Client: The target is Cupin from Acholeplasmataceae bacterium: MIENIYQDIKHLVEEEVVDEIFSSEIVKISRISSTNQTTDWFDEKWKEVAILLEGEAIIEFLDRKVEMIKGDIIKIKPHEVHRVINTSPKGLWLAIYFKDK

The starting minibinder is: NEEEEALRKRFSGGSEENDEEIMRLIERAIRTLQELVEGNFLSEERKERIRDYIKSLRRKAAKSEGKKLLEVYIQLLRLYRLLEEIKAANQ

Predicted starting complex, target first:
């Protein structure tokens, strides 16, 4: 019965791997695994809380950037444009997307 | 927002004529933004990030039609609003 966020992690060279953990009308939870890649720019309509579980990264916003290490948490507003510069050979994220009512 | 919803209604039908008009709006928005981003209210590091974002939106527009193309225009409008907010905050 135990599901573990550190089990069966897949890594792809060209892009992040997104695994759905939970999905409903108001909340989506994903595990995201990465290598040393920089993502394209995201513009998400849902609020996001992302937790870096393994690795290092820089979150670039248009007007600032945030350096992240294992255990760091970032909150991203709807339509707050950003991209992820993954700076470690392997990375793992827990991403929670939710509607703000 | 209401402006964005009005745009979605205005261009709700897919057509080549709509796509051509949206592309013209996109091109004008890009020119305006390119000029605005060079203003004295942004660090060189921020200018580079915003230039890169505009470039990515231009690439997305080239691959898009219909609703997806309109969303690129809406993203450019959001960028314009952000730049105006930063400009106002730095006065």
């Amino acid at each position: 019965m135990i599901e573990n966020i550190y089990q069966d992690i897949k890594h792809l060279v060209e892009e992040e791997v997104v695994d759905e953990i939970f999905s409903s009308e108001i909340v989506k939870i994903s595990r995201i695994s990465s290598t040393n890649q920089t993502t394209d720019w995201f513009d998400e309509k849902w609020k996001e809380v992302a937790i870096l579980l393994e690795g290092e990264a820089i979150i670039e916003f248009l007007d600032r950037k945030v350096e992240m290490i294992k255990g760091d948490i970032i909150k991203i507003k709807p339509h707050e444009v950003h991209r992820v510069i993954n700076t470690s050979p392997k990375g793992l994220w827990l991403a929670i997307y939710f509607k703000d009512k | 927002n209401e402006e964005e919803e009005a745009l979605r209604k205005r261009f709700s039908g897919g057509s080549e004529e709509n796509d051509e008009e949206i592309m013209r709006l996109i091109e004008r928005a890009i020119r305006t933004l390119q000029e605005l981003v060079e203003g004295n209210f942004l660090s060189e590091e921020r200018k580079e990030r915003i230039r890169d974002y505009i470039k990515s939106l231009r690439r997305k527009a080239a691959k898009s039609e219909g609703k997806k193309l309109l969303e690129v225009y809406i993203q450019l409008l959001r960028l314009y609003r952000l730049l105006e907010e930063i400009k106002a905050a730095n006065q």

Consultant: Every structure and binding outcome here is a computed prediction, and nothing has been measured.

Client: What does the binder mutation Lys60Arg do?

Consultant: Lys60, on helix 3, has no stable contact with the target. The candidate scores level with the starting design, which remains the baseline. Arginine forms a salt bridge with target Asp40 and a hydrogen bond to the backbone of target Trp41, but these bring no evident benefit.

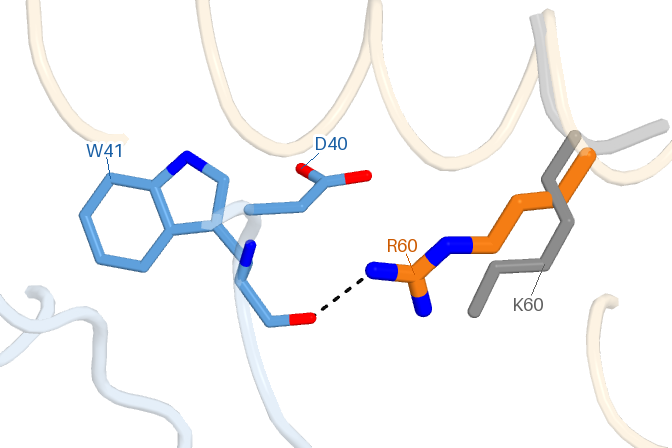
Lys60Arg is shown with the old side chain in gray, the new one in orange, and target Asp40 and Trp41 in blue. In every panel, a dashed line is a polar contact in that particular model; the text follows the consensus of the predictions, so the two can differ.

Client: What about Gln75Pro?

Consultant: Gln75, on helix 4, rests against target Asp43. Predicted affinity is essentially unchanged, so glutamine stays. Proline only grazes Asp43, and binder Ile50 loses contact with target Leu62, apparently at little net cost.

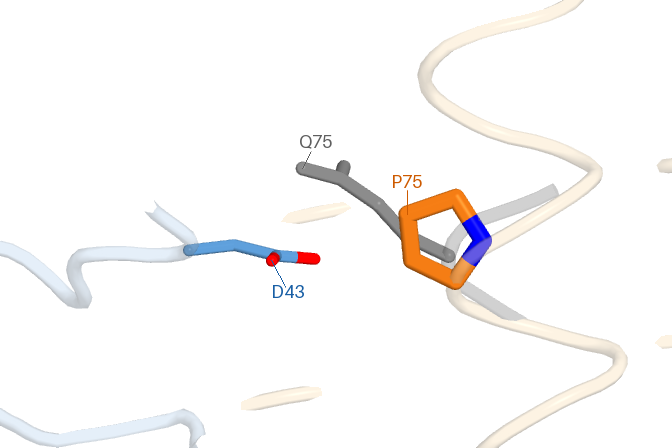
Gln75Pro is shown beside target Asp43.

Client: And Asp52Ser together with Ile74Leu?

Consultant: Asp52, on helix 3, hydrogen-bonds to target Trp41 and pairs with target Arg83, while Ile74, on helix 4, has no consistent target partner. Computed binding goes up, and both mutations enter the baseline. Ser52 keeps the hydrogen bond and also packs against Trp41, and binder Ser56 and Arg59 gain polar contacts with target Asp40. The smaller serine may let the helix settle closer, though its effect cannot be separated from that of Leu74.

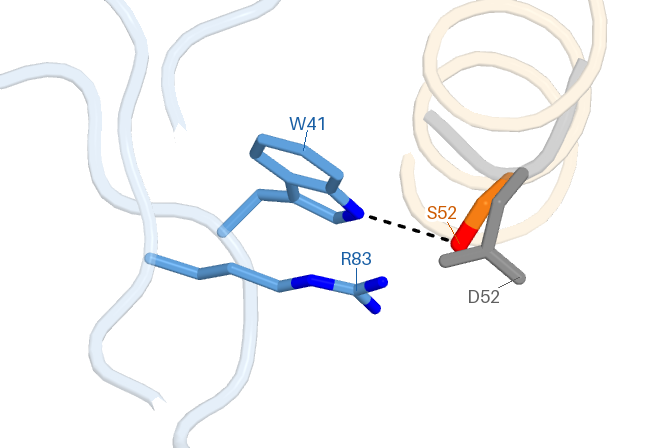
Asp52Ser is shown with target Trp41 and Arg83.

Client: How do Arg49Asp and Leu82Trp fare?

Consultant: Arg49, on helix 3, lies across target Trp41, Glu60, Leu62 and Arg64, forming a salt bridge with Glu60. Leu82, on helix 4, touches target Leu62. This candidate scores below the baseline and is dropped. Asp49 pairs with target Arg83 but puts negative charge near Glu60, while Trp82 contacts target Leu62 and Asp63. Repulsion is a plausible cause, although this pair isolates neither mutation.

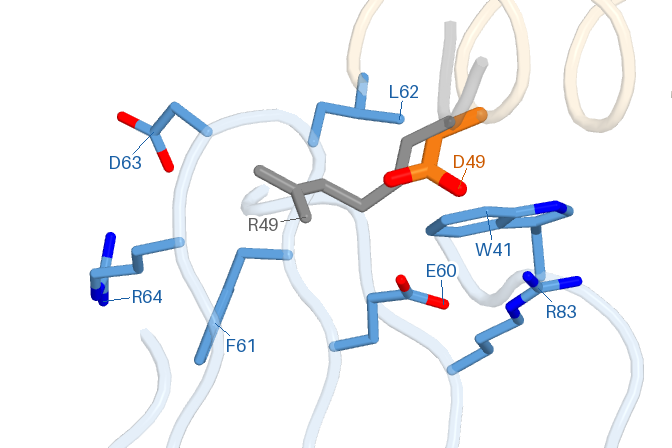
Arg49Asp is shown among target residues including Trp41, Glu60, Leu62 and Arg83.

Client: What happens with Tyr53Thr and Arg78Ser?

Consultant: Tyr53, on helix 3, sits against target Trp41, Leu62 and Val81. Arg78, on helix 4, forms a salt bridge with target Asp43 and leans on target His79. Predicted affinity decreases sharply, and neither mutation is kept. The candidate cannot be placed reliably on the target. Shortening both side chains probably removes hydrophobic packing and a charge pair at once.

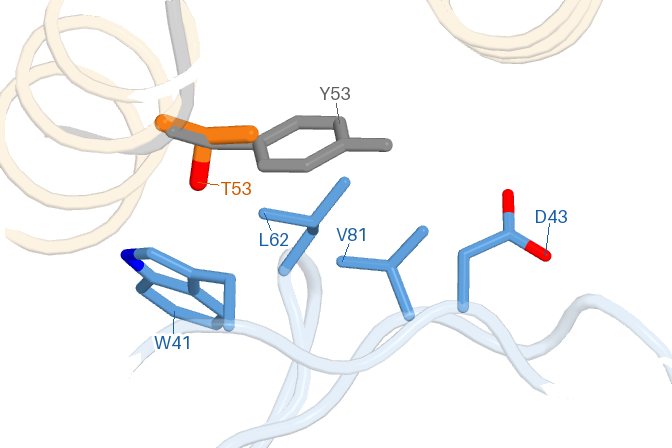
Tyr53Thr is overlaid on the baseline pose beside target Trp41, Asp43, Leu62 and Val81.

Client: What does Arg46Ser do?

Consultant: Arg46, on helix 3, contacts target Asp63 and hydrogen-bonds to its backbone. The mutation is computed to be favorable and joins the baseline. Serine only brushes target Leu62 and Asp63, while binder Ile86 now reaches Asp63. Removing a long, flexible side chain may ease the fit, but the contacts do not clearly explain the gain.

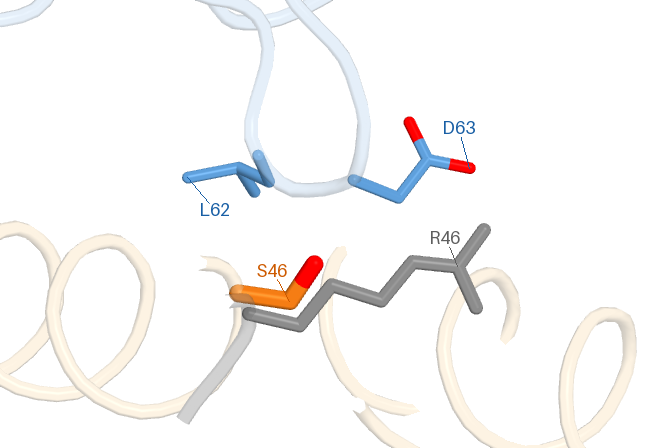
Arg46Ser is shown with target Leu62 and Asp63.

Client: And Leu82Val?

Consultant: Leu82 lies against target Leu62. Computed binding holds about steady, so the baseline is unchanged. The shorter valine loses that contact, while binder Ser46 gains a hydrogen bond to the Leu62 backbone. The two changes may offset each other, or the leucine contact may be worth little.

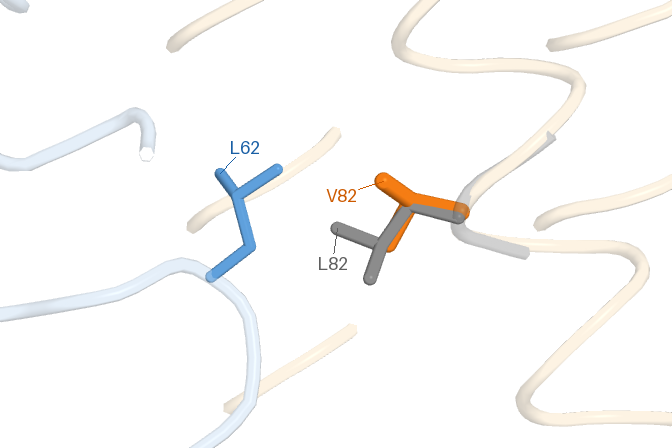
Leu82Val is shown beside target Leu62.

Client: What about Arg78Ser alone?

Consultant: Arg78 pairs with target Asp43 and touches target His79. The candidate is expected to be a weaker binder, so arginine stays. Serine holds neither contact, suggesting that reach and positive charge matter here. The decline is smaller than when Tyr53Thr accompanies it, which hints that binder Tyr53 contributes too, although the baselines differ.

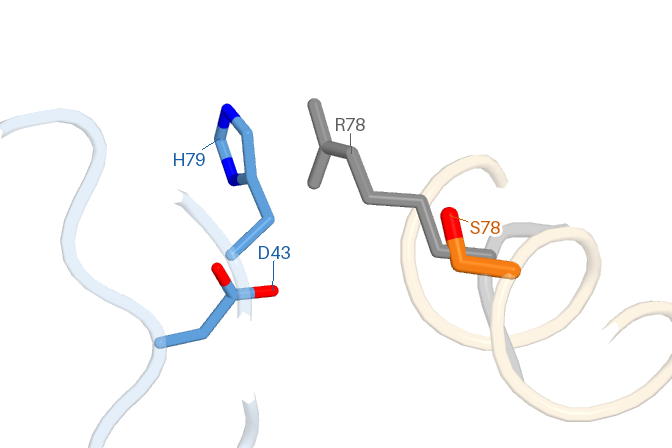
Arg78Ser is shown with target Asp43 and His79.

Client: How does Arg49Glu compare with the baseline?

Consultant: Arg49 covers target Trp41 and Leu62 and pairs with target Glu60. The candidate scores far below the baseline and is set aside. Glu49 still touches Trp41 and gains a salt bridge to target Arg83, but sits near the negative Glu60. Binder Leu82 and Ile86 also lose their target contacts, while binder Glu45 pairs with target Lys65. Turning attraction into repulsion likely costs more than the new salt bridges repay.

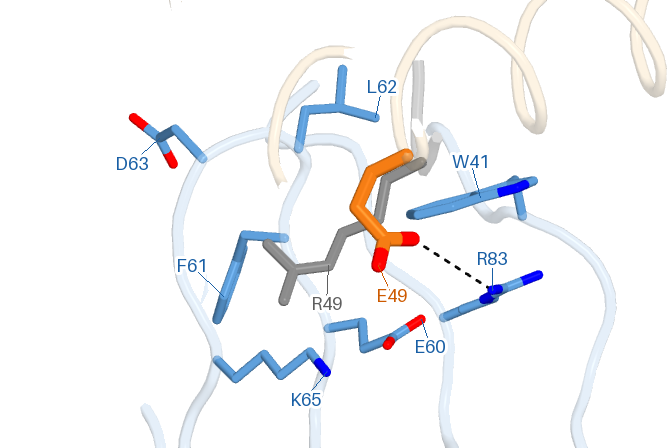
Arg49Glu is shown among target residues including Trp41, Glu60, Lys65 and Arg83.

Client: What about Leu82Trp with Ile86Gln?

Consultant: On helix 4, Leu82 meets target Leu62 and Ile86 meets target Asp63. Predicted affinity increases, making this the new baseline. Trp82 spans both target residues, Gln86 only skims Asp63, and binder Ser46 hydrogen-bonds to the Leu62 backbone. The broad indole ring may cover this loop better, a benefit that Arg49Asp could mask in the earlier pairing. Gln86 may also contribute.

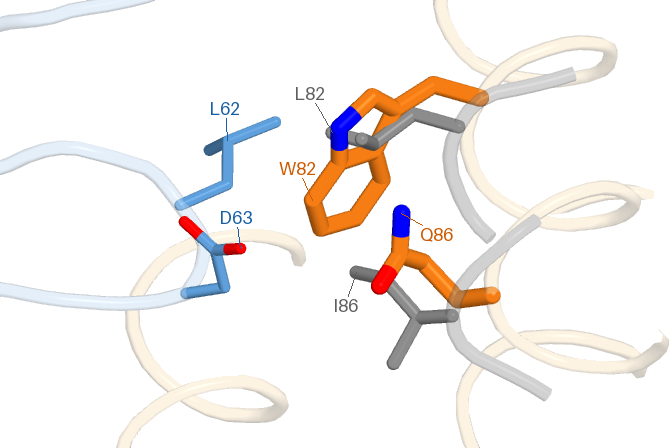
Leu82Trp and Ile86Gln are shown with target Leu62 and Asp63.

Client: What comes of Tyr53Asp with Arg59Pro?

Consultant: Tyr53 packs against target Trp41, Leu62 and Val81, whereas Arg59, also on helix 3, hardly reaches target Asp40. Computed binding goes down steeply, and the baseline stands. No dependable bound arrangement emerges. Aspartate would bring charge to a hydrophobic patch and proline could disrupt the helix, so either or both may be responsible.

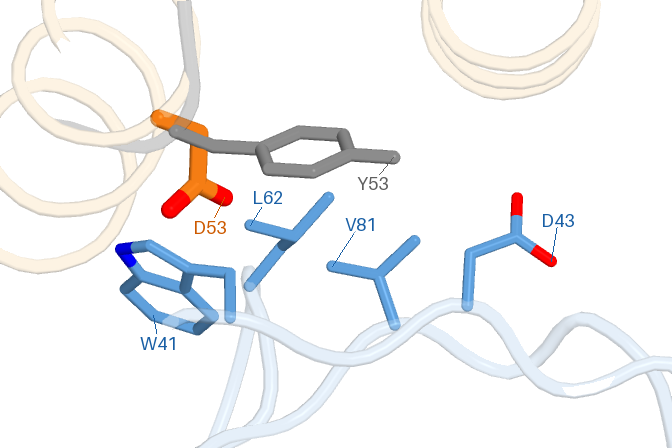
Tyr53Asp is overlaid on the baseline pose beside target Trp41, Asp43, Leu62 and Val81.

Client: And Asn18Asp with Asn90Ala?

Consultant: Neither Asn18, on helix 2, nor Asn90, on helix 4, has a lasting target contact. The candidate scores about the same and is not carried forward. The new residues do not engage the target either, which probably explains the result.

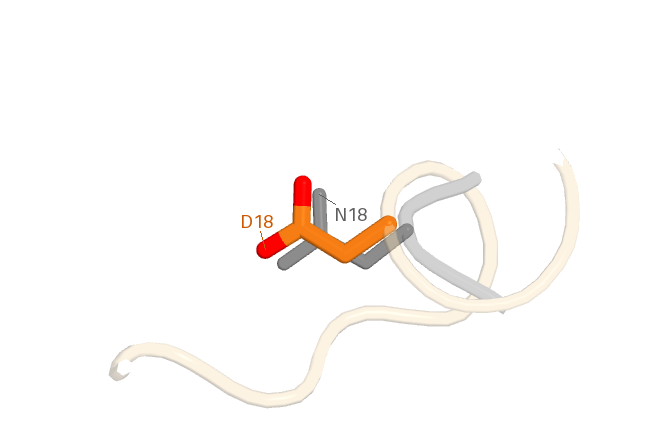
Asn18Asp is shown with no target residue near enough to draw.

Client: How about Arg49Gln and Gln75Lys?

Consultant: Arg49 contacts target Trp41, Glu60 and Leu62, and Gln75 touches target Asp43. The pair is computed to be unfavorable and is discarded. Gln49 keeps the Trp41 and Leu62 packing and hydrogen-bonds to the backbone of target Phe61, but lacks the Glu60 salt bridge. Lys75 still touches Asp43. The lost charge pair is a likely but unisolated cause, even though binder Glu45 and Lys60 gain salt bridges to target Lys65 and Asp40, respectively.

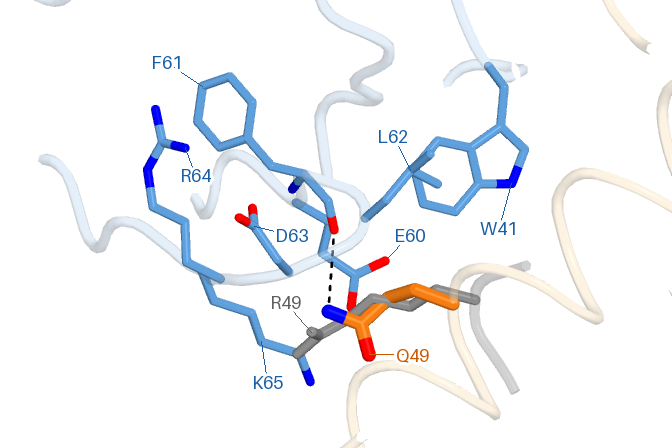
Arg49Gln is shown among target residues including Trp41, Glu60, Phe61 and Leu62.

Client: What do Arg59Lys and Arg78Gln do?

Consultant: Arg59 grazes target Asp40, and Arg78 engages target Asp43 and His79. Predicted affinity decreases, so both arginines remain. Lys59 has no stable target contact, and Gln78 keeps His79 but loses the Asp43 salt bridge. That fits a need for positive charge at binder position 78, though Lys59 may play a part.

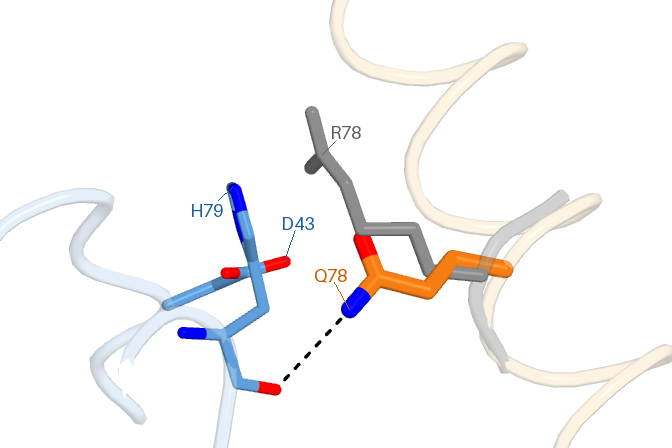
Arg78Gln is shown with target Asp43 and His79.

Client: And Arg78Trp?

Consultant: Again, the arginine pairs with target Asp43 and rests on target His79. This candidate scores below the baseline and is not adopted. Tryptophan instead lies against target Leu62 and Val81, while binder Gln75 hydrogen-bonds to Asp43. Added hydrophobic contact apparently cannot replace what arginine provides.

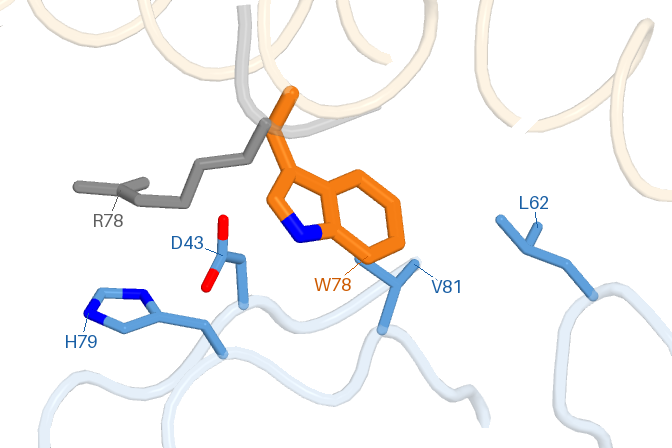
Arg78Trp is shown with target Asp43, Leu62, His79 and Val81.

Client: What about Arg49Tyr with Arg78Tyr?

Consultant: Besides their packing, Arg49 and Arg78 form salt bridges with target Glu60 and Asp43, respectively. Computed binding goes down, and the baseline holds. Tyr49 still covers target Trp41, Glu60 and Leu62, and Tyr78 touches and hydrogen-bonds to target His79. Both salt bridges are gone, suggesting that bulk is no substitute for charge, though each mutation's share is unknown.

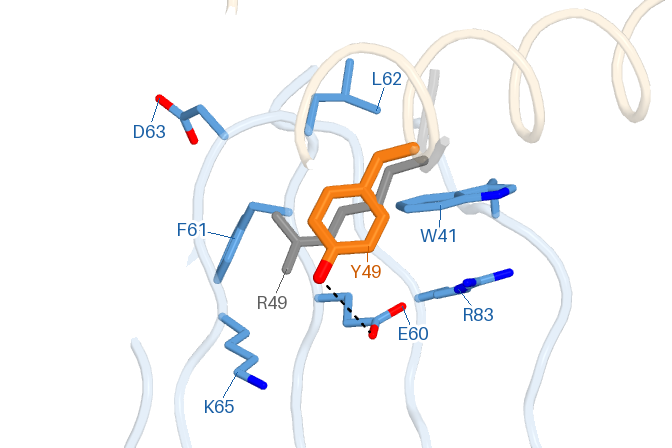
Arg49Tyr is shown among target residues including Trp41, Glu60 and Leu62.

Client: How does Gln75Ala fare?

Consultant: Gln75 sits against target Asp43. Predicted affinity stays about where it is, and glutamine is retained. Alanine scarcely reaches Asp43, so, as with proline, that contact seems dispensable.

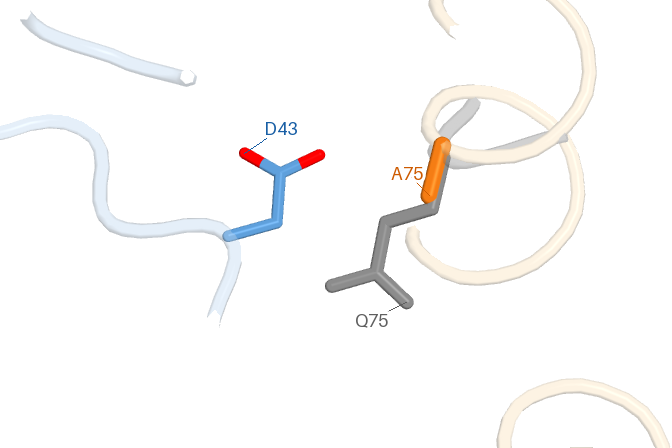
Gln75Ala is shown beside target Asp43.

Client: Which design is best overall?

Consultant: The baseline carrying Arg46Ser, Asp52Ser, Ile74Leu, Leu82Trp and Ile86Gln is expected to be a much stronger binder than the starting design, and its interface is predicted with confidence. Its sequence is: NEEEEALRKRFSGGSEENDEEIMRLIERAIRTLQELVEGNFLSEESKERIRSYIKSLRRKAAKSEGKKLLEVYLQLLRLYRWLEEQKAANQ

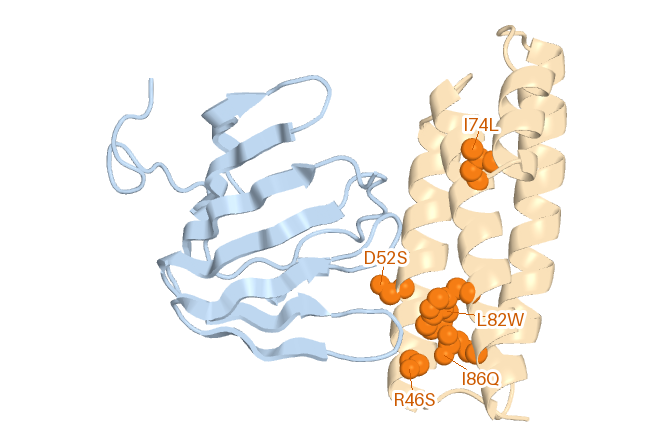
The whole final complex is shown with the target in pale blue, the binder in pale orange, and side chains that differ from the start as orange spheres.

Client: What does this target want from a binder?

Consultant: The predictions favor helices 3 and 4 covering the hydrophobic loop residues Trp41, Leu62 and Val81 of the target, with positive charges meeting the nearby acids. That means arginine at binder position 49 for target Glu60, arginine at 78 for target Asp43, and probably a large aromatic side chain such as tyrosine at 53. Binder Ser56 and Lys60 add hydrogen bonds to target Asp40 and the Trp41 backbone.

They also favor a small serine at binder position 46. Serine at 52 against target Trp41 and tryptophan at 82 over target Leu62 and Asp63 look useful too, though their gains come only alongside binder Leu74 and Gln86, respectively. Binder positions 18, 75 and 90 appear tolerant.

The predictions argue against acidic residues at binder position 49, against neutral replacements for either key arginine and, from paired mutations only, against small or charged residues at 53. New contacts alone do not guarantee higher predicted affinity, especially when they come at the expense of those two salt bridges.